Side-chain swaps in a nanobody against a cyanobacterial toxin

The target is a toxin from Cyanophyceae.

Target sequence: MAAQRELSPQAQEDLIEIWSYIAQFSEEAADRIIDTIYQKADLLAQSPYMGKERSELHPSLRSFVIEKYVLFYRPIEENGIEVVRVLHGARDIEQLL

Starting nanobody sequence: QVQLQESGGGLVQAGGSLRLSCAKSGRKISLKIMGWFRQAPGKEREFVAAIRLKSGSANYADSVKGRFTILRDKGMNTAYLQMNSLEPEDTAVYYCAASMTPSGRRSDYIFWGQGTQVTVSS

The two are predicted to dock like this:
């Protein structure tokens, strides 16, 4: 197992909310965005410092844009990440973090 | 809230059979995989079996192949684990788990039940 990818409890809830909102219009599209988020999180786990540094929001926090969403994460150990939140880019991110 | 609830655990003699059930309740979401893990006292939690809910394709840990069968309900909210030819080494807390993605990595299982005890006496 190369890199760890963990999802915080809040990030898990974020995925459920994203699926639920999109599924009102298309369950296929909801499934696709969830798959994309997991794929990108796995990519970040292999290269934890690829995302944008966001230490102004929280120490060690980084972000990565995925379509209309922003994935917030922190590196763990030598390789791997914890996804902290996955938020729609139009939301007031500072209040949600 | 998405919840998984296990049932069907208990005490059984070696060579016996048990059938575990796991039901999803709470908020609607699309689950792609449901699976079973187990943890014996003093051991790490280990994979037992998983089933892809759409296709019905299943995979098993080597230690249970030929003895255990994972099944799913067409409603995609329930999985079953038929456990035959039980051995004392199968004694563990059995956890149901589920994933929203078809990749099946251990870290993909973000929904977990509370566990049900299976005890196999010699």
């Amino acid at each position: 197992m190369a890199a760890q990818r963990e999802l915080s409890p809040q990030a898990q809830e974020d995925l459920i909310e994203i699926w639920s909102y999109i599924a009102q219009f298309s369950e296929e599209a909801a499934d696709r965005i969830i798959d994309t988020i997991y794929q990108k999180a796995d990519l970040l786990a292999q290269s934890p410092y690829m995302g944008k540094e966001r230490s102004e929001l929280h120490p060690s926090l980084r972000s990565f844009v995925i379509e209309k969403y922003v994935l917030f994460y922190r590196p763990i150990e030598e390789n791997g990440i914890e996804v902290v939140r996955v938020l729609h880019g139009a939301r007031d991110i500072e209040q949600l973090l | 809230q998405v919840q998984l609830q296990e049932s069907g655990g208990g005490l059984v003699q070696a060579g016996g059979s048990l059938r575990l059930s796991c039901a999803k309740s709470g908020r609607k979401i699309s689950l792609k995989i449901m699976g079973w893990f187990r943890q014996a006292p003093g051991k790490e939690r280990e994979f037992v079996a998983a089933i892809r809910l759409k296709s019905g394709s299943a995979n098993y840990a080597d230690s249970v192949k030929g003895r255990f069968t994972i099944l799913r309900d067409k409603g995609m909210n329930t999985a079953y684990l038929q456990m035959n030819s039980l051995e004392p080494e199968d004694t563990a807390v059995y956890y149901c788990a589920a994933s929203m993605t078809p990749s099946g990595r251990r870290s993909d299982y973000i929904f977990w039940g509370q566990g049900t005890q299976v005890t196999v006496s010699s």

Every structure here is predicted, and every change in binding is computed rather than measured.

The first candidate puts I110T into CDR3 of the starting nanobody, our initial working design. Here is the call: predicted binding is down. Both side chains rest against target Q12, but threonine is smaller and more polar, so it may fill the space less well. Elsewhere, binder K32 stops packing against target D31, and binder S107 loses a hydrogen bond to target R5. I110 stays.

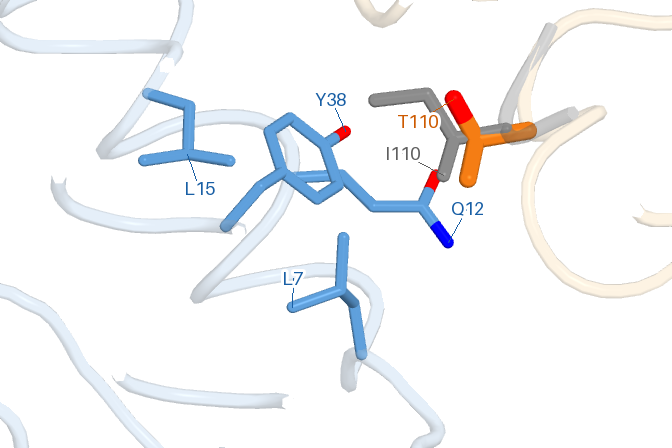
I110T near target L7, Q12, L15 and Y38, with the old side chain gray, the new one orange and target residues blue. Throughout, dashed lines are the polar contacts of just the one model drawn; the text goes by what most predictions agree on, which may be fewer bonds.

The S30N candidate, altered in CDR1, is expected to bind about as strongly as the working design. Serine lies against target W19 and hydrogen-bonds to target D31. Asparagine, another hydrogen-bond donor, does both jobs and also packs against D31, to no evident advantage. The swap is not kept.

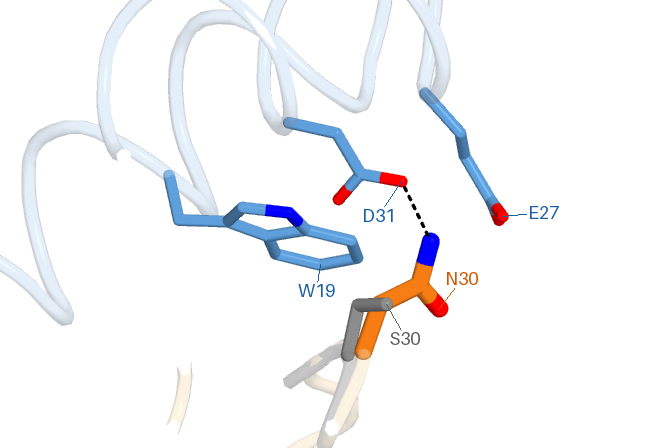
S30N beside target W19, E27 and D31.

Benchmarked against the working design, S107W in CDR3 ranks about equally for predicted binding. Serine's hydrogen bonds to target R5 give way to a broad ring lying along target A2, A3, Q4 and R5, while binder K32 loses its packing against target D31. The gains and losses may cancel, or this position may simply matter little. Serine remains.

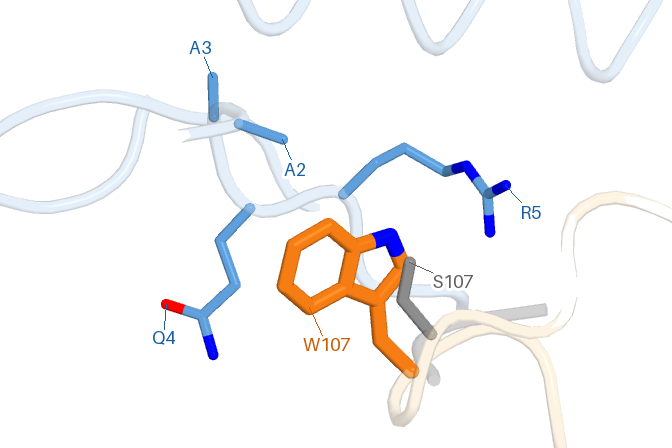
S107W beside target A2, A3, Q4 and R5.

Relative to the working design, T101H in CDR3 makes the modelled interaction neither stronger nor weaker. Threonine hydrogen-bonds to target D35 and leans on target Y38, whereas histidine keeps only the Y38 contact. The hydrogen bond therefore looks dispensable. The working design is unchanged.

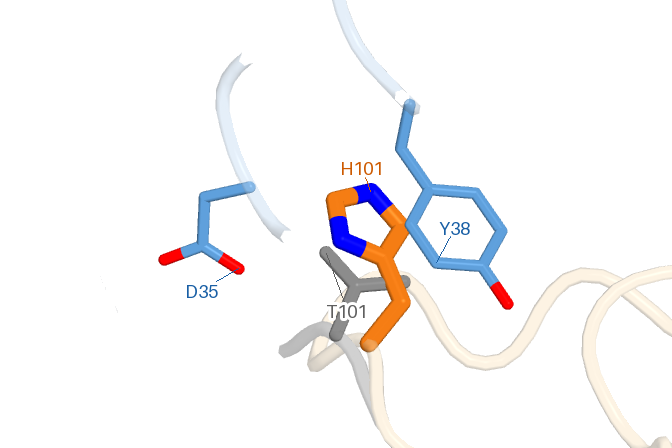
T101H beside target D35 and Y38.

Note on S30I: predicted binding goes down. Isoleucine still meets target W19, but its side chain cannot hydrogen-bond to target D31. Asparagine kept that bond and was tolerated, which suggests a donor is useful here. Other contacts shift too: binder D108 and I110 gain packing against target Y38, while binder K28 loses its salt bridge to target E27. The cost may thus be partly indirect. S30 stays.

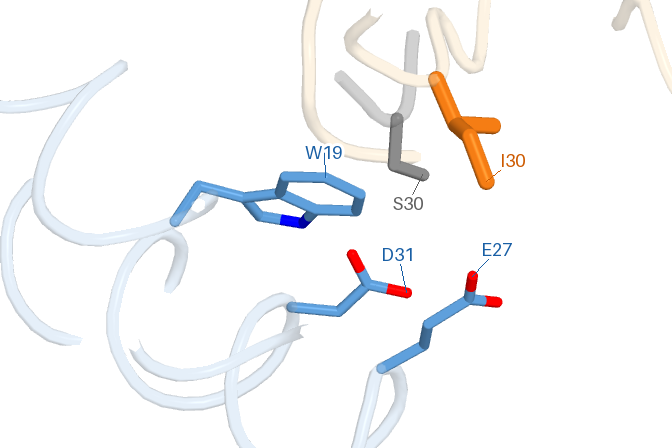
S30I beside target W19, E27 and D31.

For I29F in CDR1, the call is that computed binding is down. Isoleucine sits against target W19, and phenylalanine reaches target I16 as well. Binder M100 gains contact with target L15, while binder S107 loses a hydrogen bond to target R5. More hydrophobic contact need not mean a better fit, and the rigid ring may be awkward in this space. The swap is dropped.

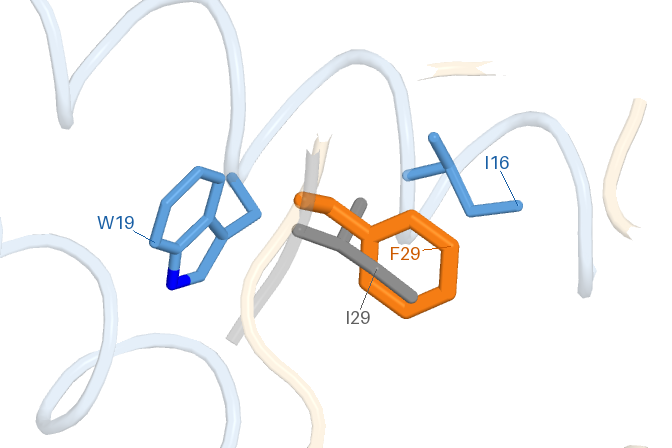
I29F beside target I16 and W19.

The K32Y candidate, also in CDR1, is predicted to bind less strongly. Lysine both packs against target D31 and forms a salt bridge with it. Neutral tyrosine keeps only the packing, and the bridge from binder R27 to target E13 disappears too. Lost charge pairing with the acidic target surface is the likely cost, and K32 is retained.

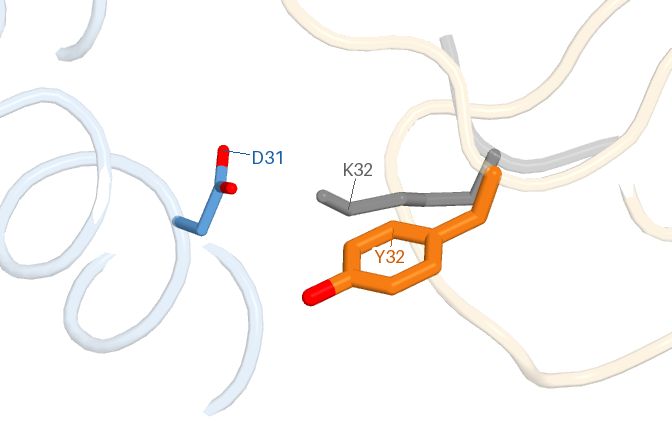
K32Y beside target D31.

Set against the working design, S107P ranks about level for predicted binding. Proline has neither a hydroxyl nor a backbone NH, and it only grazes target R5, where serine made hydrogen bonds. Together with the tryptophan result, this suggests those bonds contribute little. S107 stays.

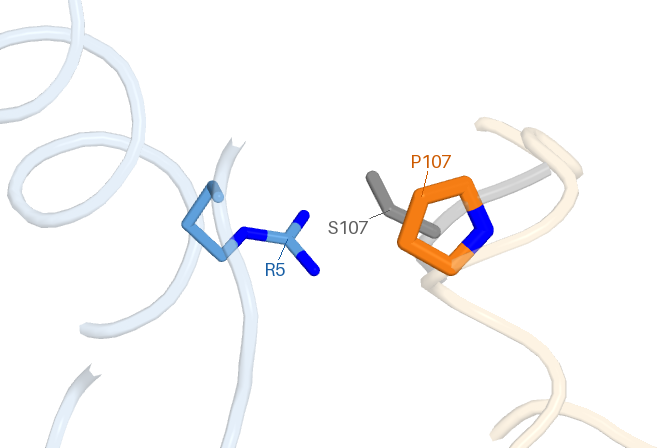
S107P beside target R5.

Relative to the working design, I110V makes the predicted interaction weaker. Valine still touches target Q12. Binder K28 gains packing against target E27, but binder R27 loses its bridge to target E13 and binder K32 its packing against target D31. Since valine is nonpolar, polarity alone cannot explain both this result and threonine's. Isoleucine's extra length seems to matter, and it is retained.

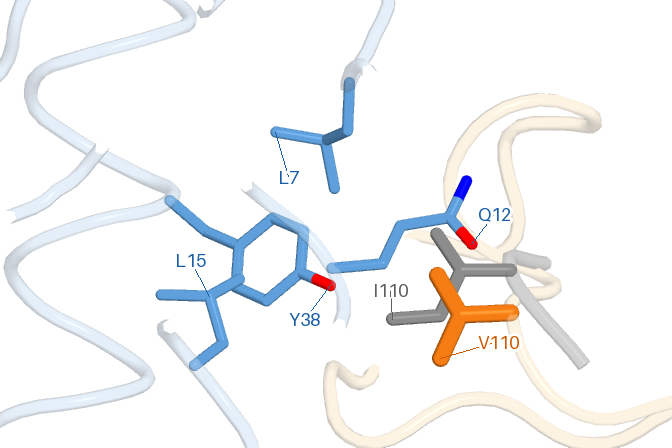
I110V near target L7, Q12, L15 and Y38.

Note on I29Y: modelled binding goes down. Tyrosine rests on target W19 just as isoleucine does, so the contacts do not explain the drop. With phenylalanine also disfavored, a reasonable inference is that an aliphatic side chain fits here better than an aromatic ring. I29 remains.

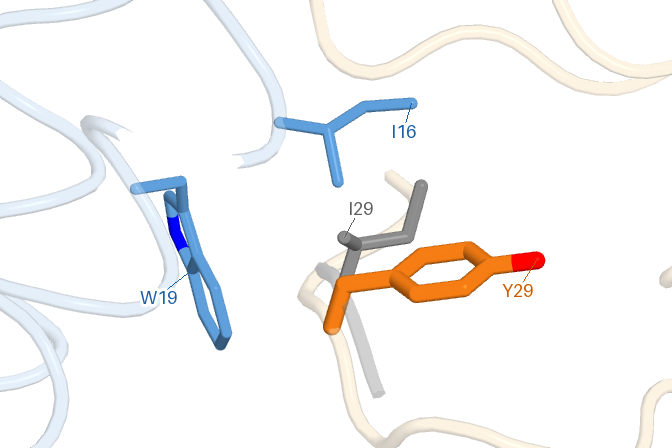
I29Y beside target I16 and W19.

Here is the call for R105K in CDR3: predicted binding is up. Arginine forms a salt bridge with target D42 and a hydrogen bond to the backbone of target A3, but lies near the positive charge of target R5. Lysine keeps the bridge, gives up the hydrogen bond and remains close to R5. The contacts show no obvious gain, though lysine's smaller charged group may be easier to accommodate. This candidate becomes the working design.

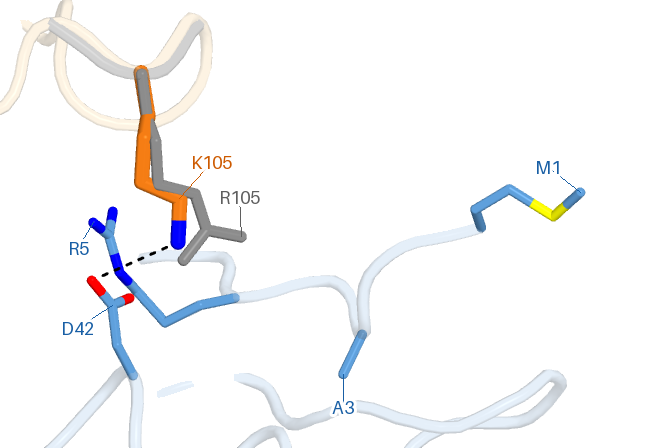
R105K near target M1, A3, R5 and D42.

The T101I candidate is predicted to bind more strongly than this new working design. Threonine's hydrogen bond to target D35 is gone, and isoleucine packs against target I34 and D35 as well as Y38. Histidine also gave up the bond, but added no packing and brought no gain. The benefit therefore plausibly comes from laying more nonpolar surface against this target helix. T101I is carried forward with R105K.

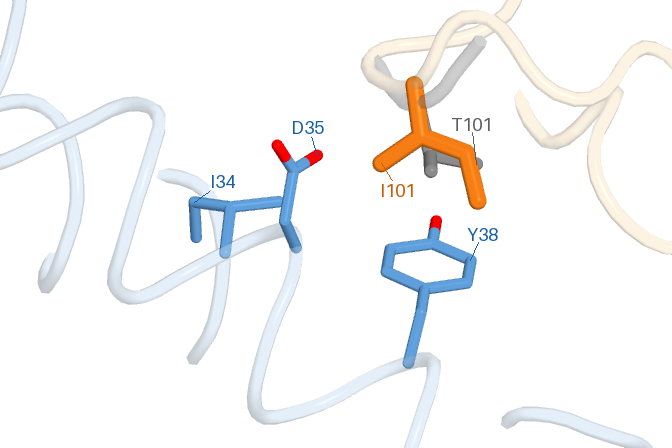
T101I beside target I34, D35 and Y38.

Benchmarked against the working design, I33T in CDR1 ranks higher for predicted binding. Neither isoleucine nor threonine makes a lasting contact with the target, so the contacts offer no explanation. An effect on how the loop sits, next to binder K32, is possible but conjectural. I33T joins the working design.

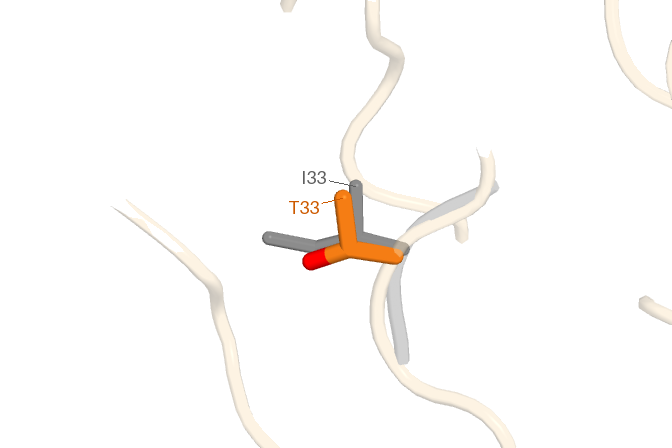
I33T, with no target residue near enough to be drawn.

Relative to the working design, F111H in CDR3 makes the modelled interaction much weaker. Both rings lie against target I16, but histidine is smaller and more polar, probably a poor partner for that hydrocarbon side chain. Binder M100 gains contacts with target L15 and I16 without making up the loss, and binder S107 loses a hydrogen bond to target R5. F111 stays.

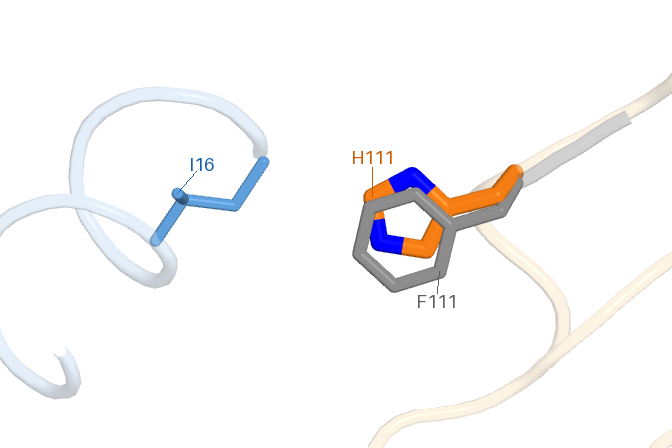
F111H beside target I16.

Note on D108T in CDR3: predicted binding goes down sharply. Aspartate forms a salt bridge with target R5, whereas uncharged threonine settles against target Y38. Losing that charge pair probably matters most, especially with positive binder K105 also near R5. The damage extends to CDR1, where binder R27 loses its bridge to target E13 and binder S30 its hydrogen bond to target D31. D108 is retained.

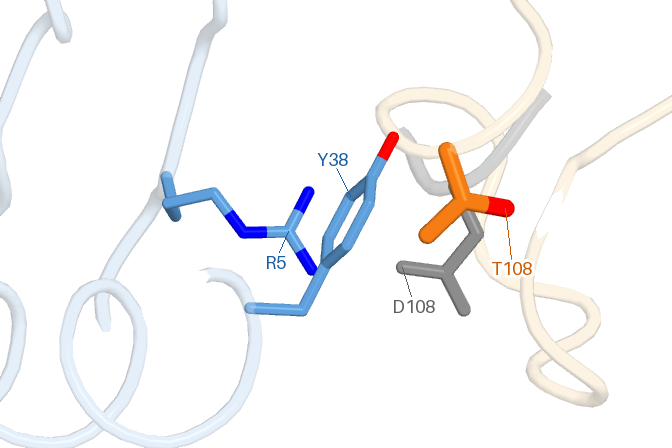
D108T beside target R5 and Y38.

For I110H, the call is that computed binding is far down. Histidine keeps isoleucine's contact with target Q12 and also reaches target L7 and Y38, while binder R27 gains packing against target I16. However, hydrogen bonds from binder S30 to target D31 and from binder S107 to target R5 are lost. The polar ring may fit badly enough to shift the nanobody. Along with threonine and valine, it points to a site that is particular about shape. The swap is dropped.

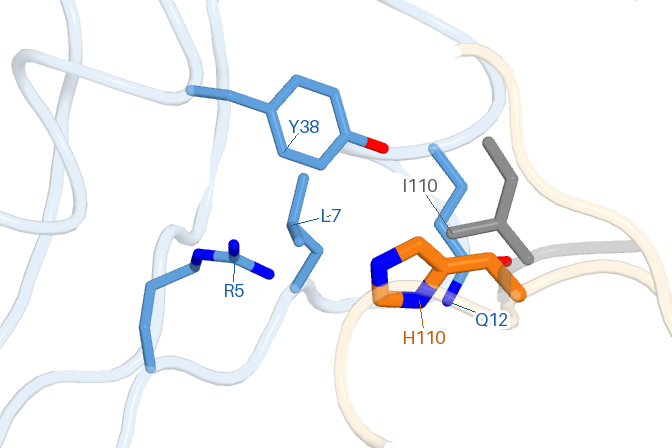
I110H near target R5, L7, Q12 and Y38.

The best design overall carries I33T, T101I and R105K. Its predicted binding is far better than that of the starting nanobody, and its interface is modelled with confidence.

Final nanobody sequence: QVQLQESGGGLVQAGGSLRLSCAKSGRKISLKTMGWFRQAPGKEREFVAAIRLKSGSANYADSVKGRFTILRDKGMNTAYLQMNSLEPEDTAVYYCAASMIPSGKRSDYIFWGQGTQVTVSS

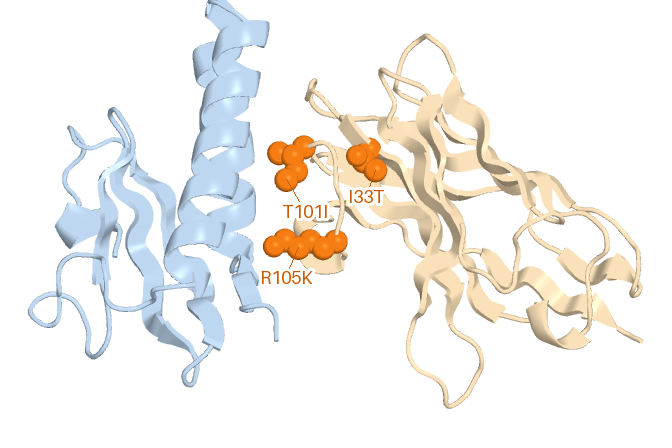
The final complex, with the target pale blue, the binder pale orange and the side chains that differ from the start as orange spheres.

Against this target, the predictions favor well-fitted nonpolar side chains along the helices. Binder I29 meets target I16 and W19, binder I101 meets target D35 and Y38, binder I110 meets target Q12, and binder F111 meets target I16. Binder M100, against target W19 and I34, belongs to this group but was never varied.

Around them, the predictions favor complementary charges and donors: an acid at binder 108 for target R5, lysine at binder 105 for target D42, and both a positive charge at binder 32 and a small hydrogen-bond donor at binder 30 for target D31. Binder R27 pairs with target E13 and E17, and binder K28 with target E27, though neither was tested. Binder 107 tolerates very different side chains, and threonine is favored at binder 33 for reasons that remain unclear.

The swaps to avoid most, by these predictions, are histidine at binder 110 or 111 and removal of the acid at 108. Aromatic rings at 29, isoleucine at 30, tyrosine at 32 and shorter side chains at 110 are also disfavored, even when they bring new contacts.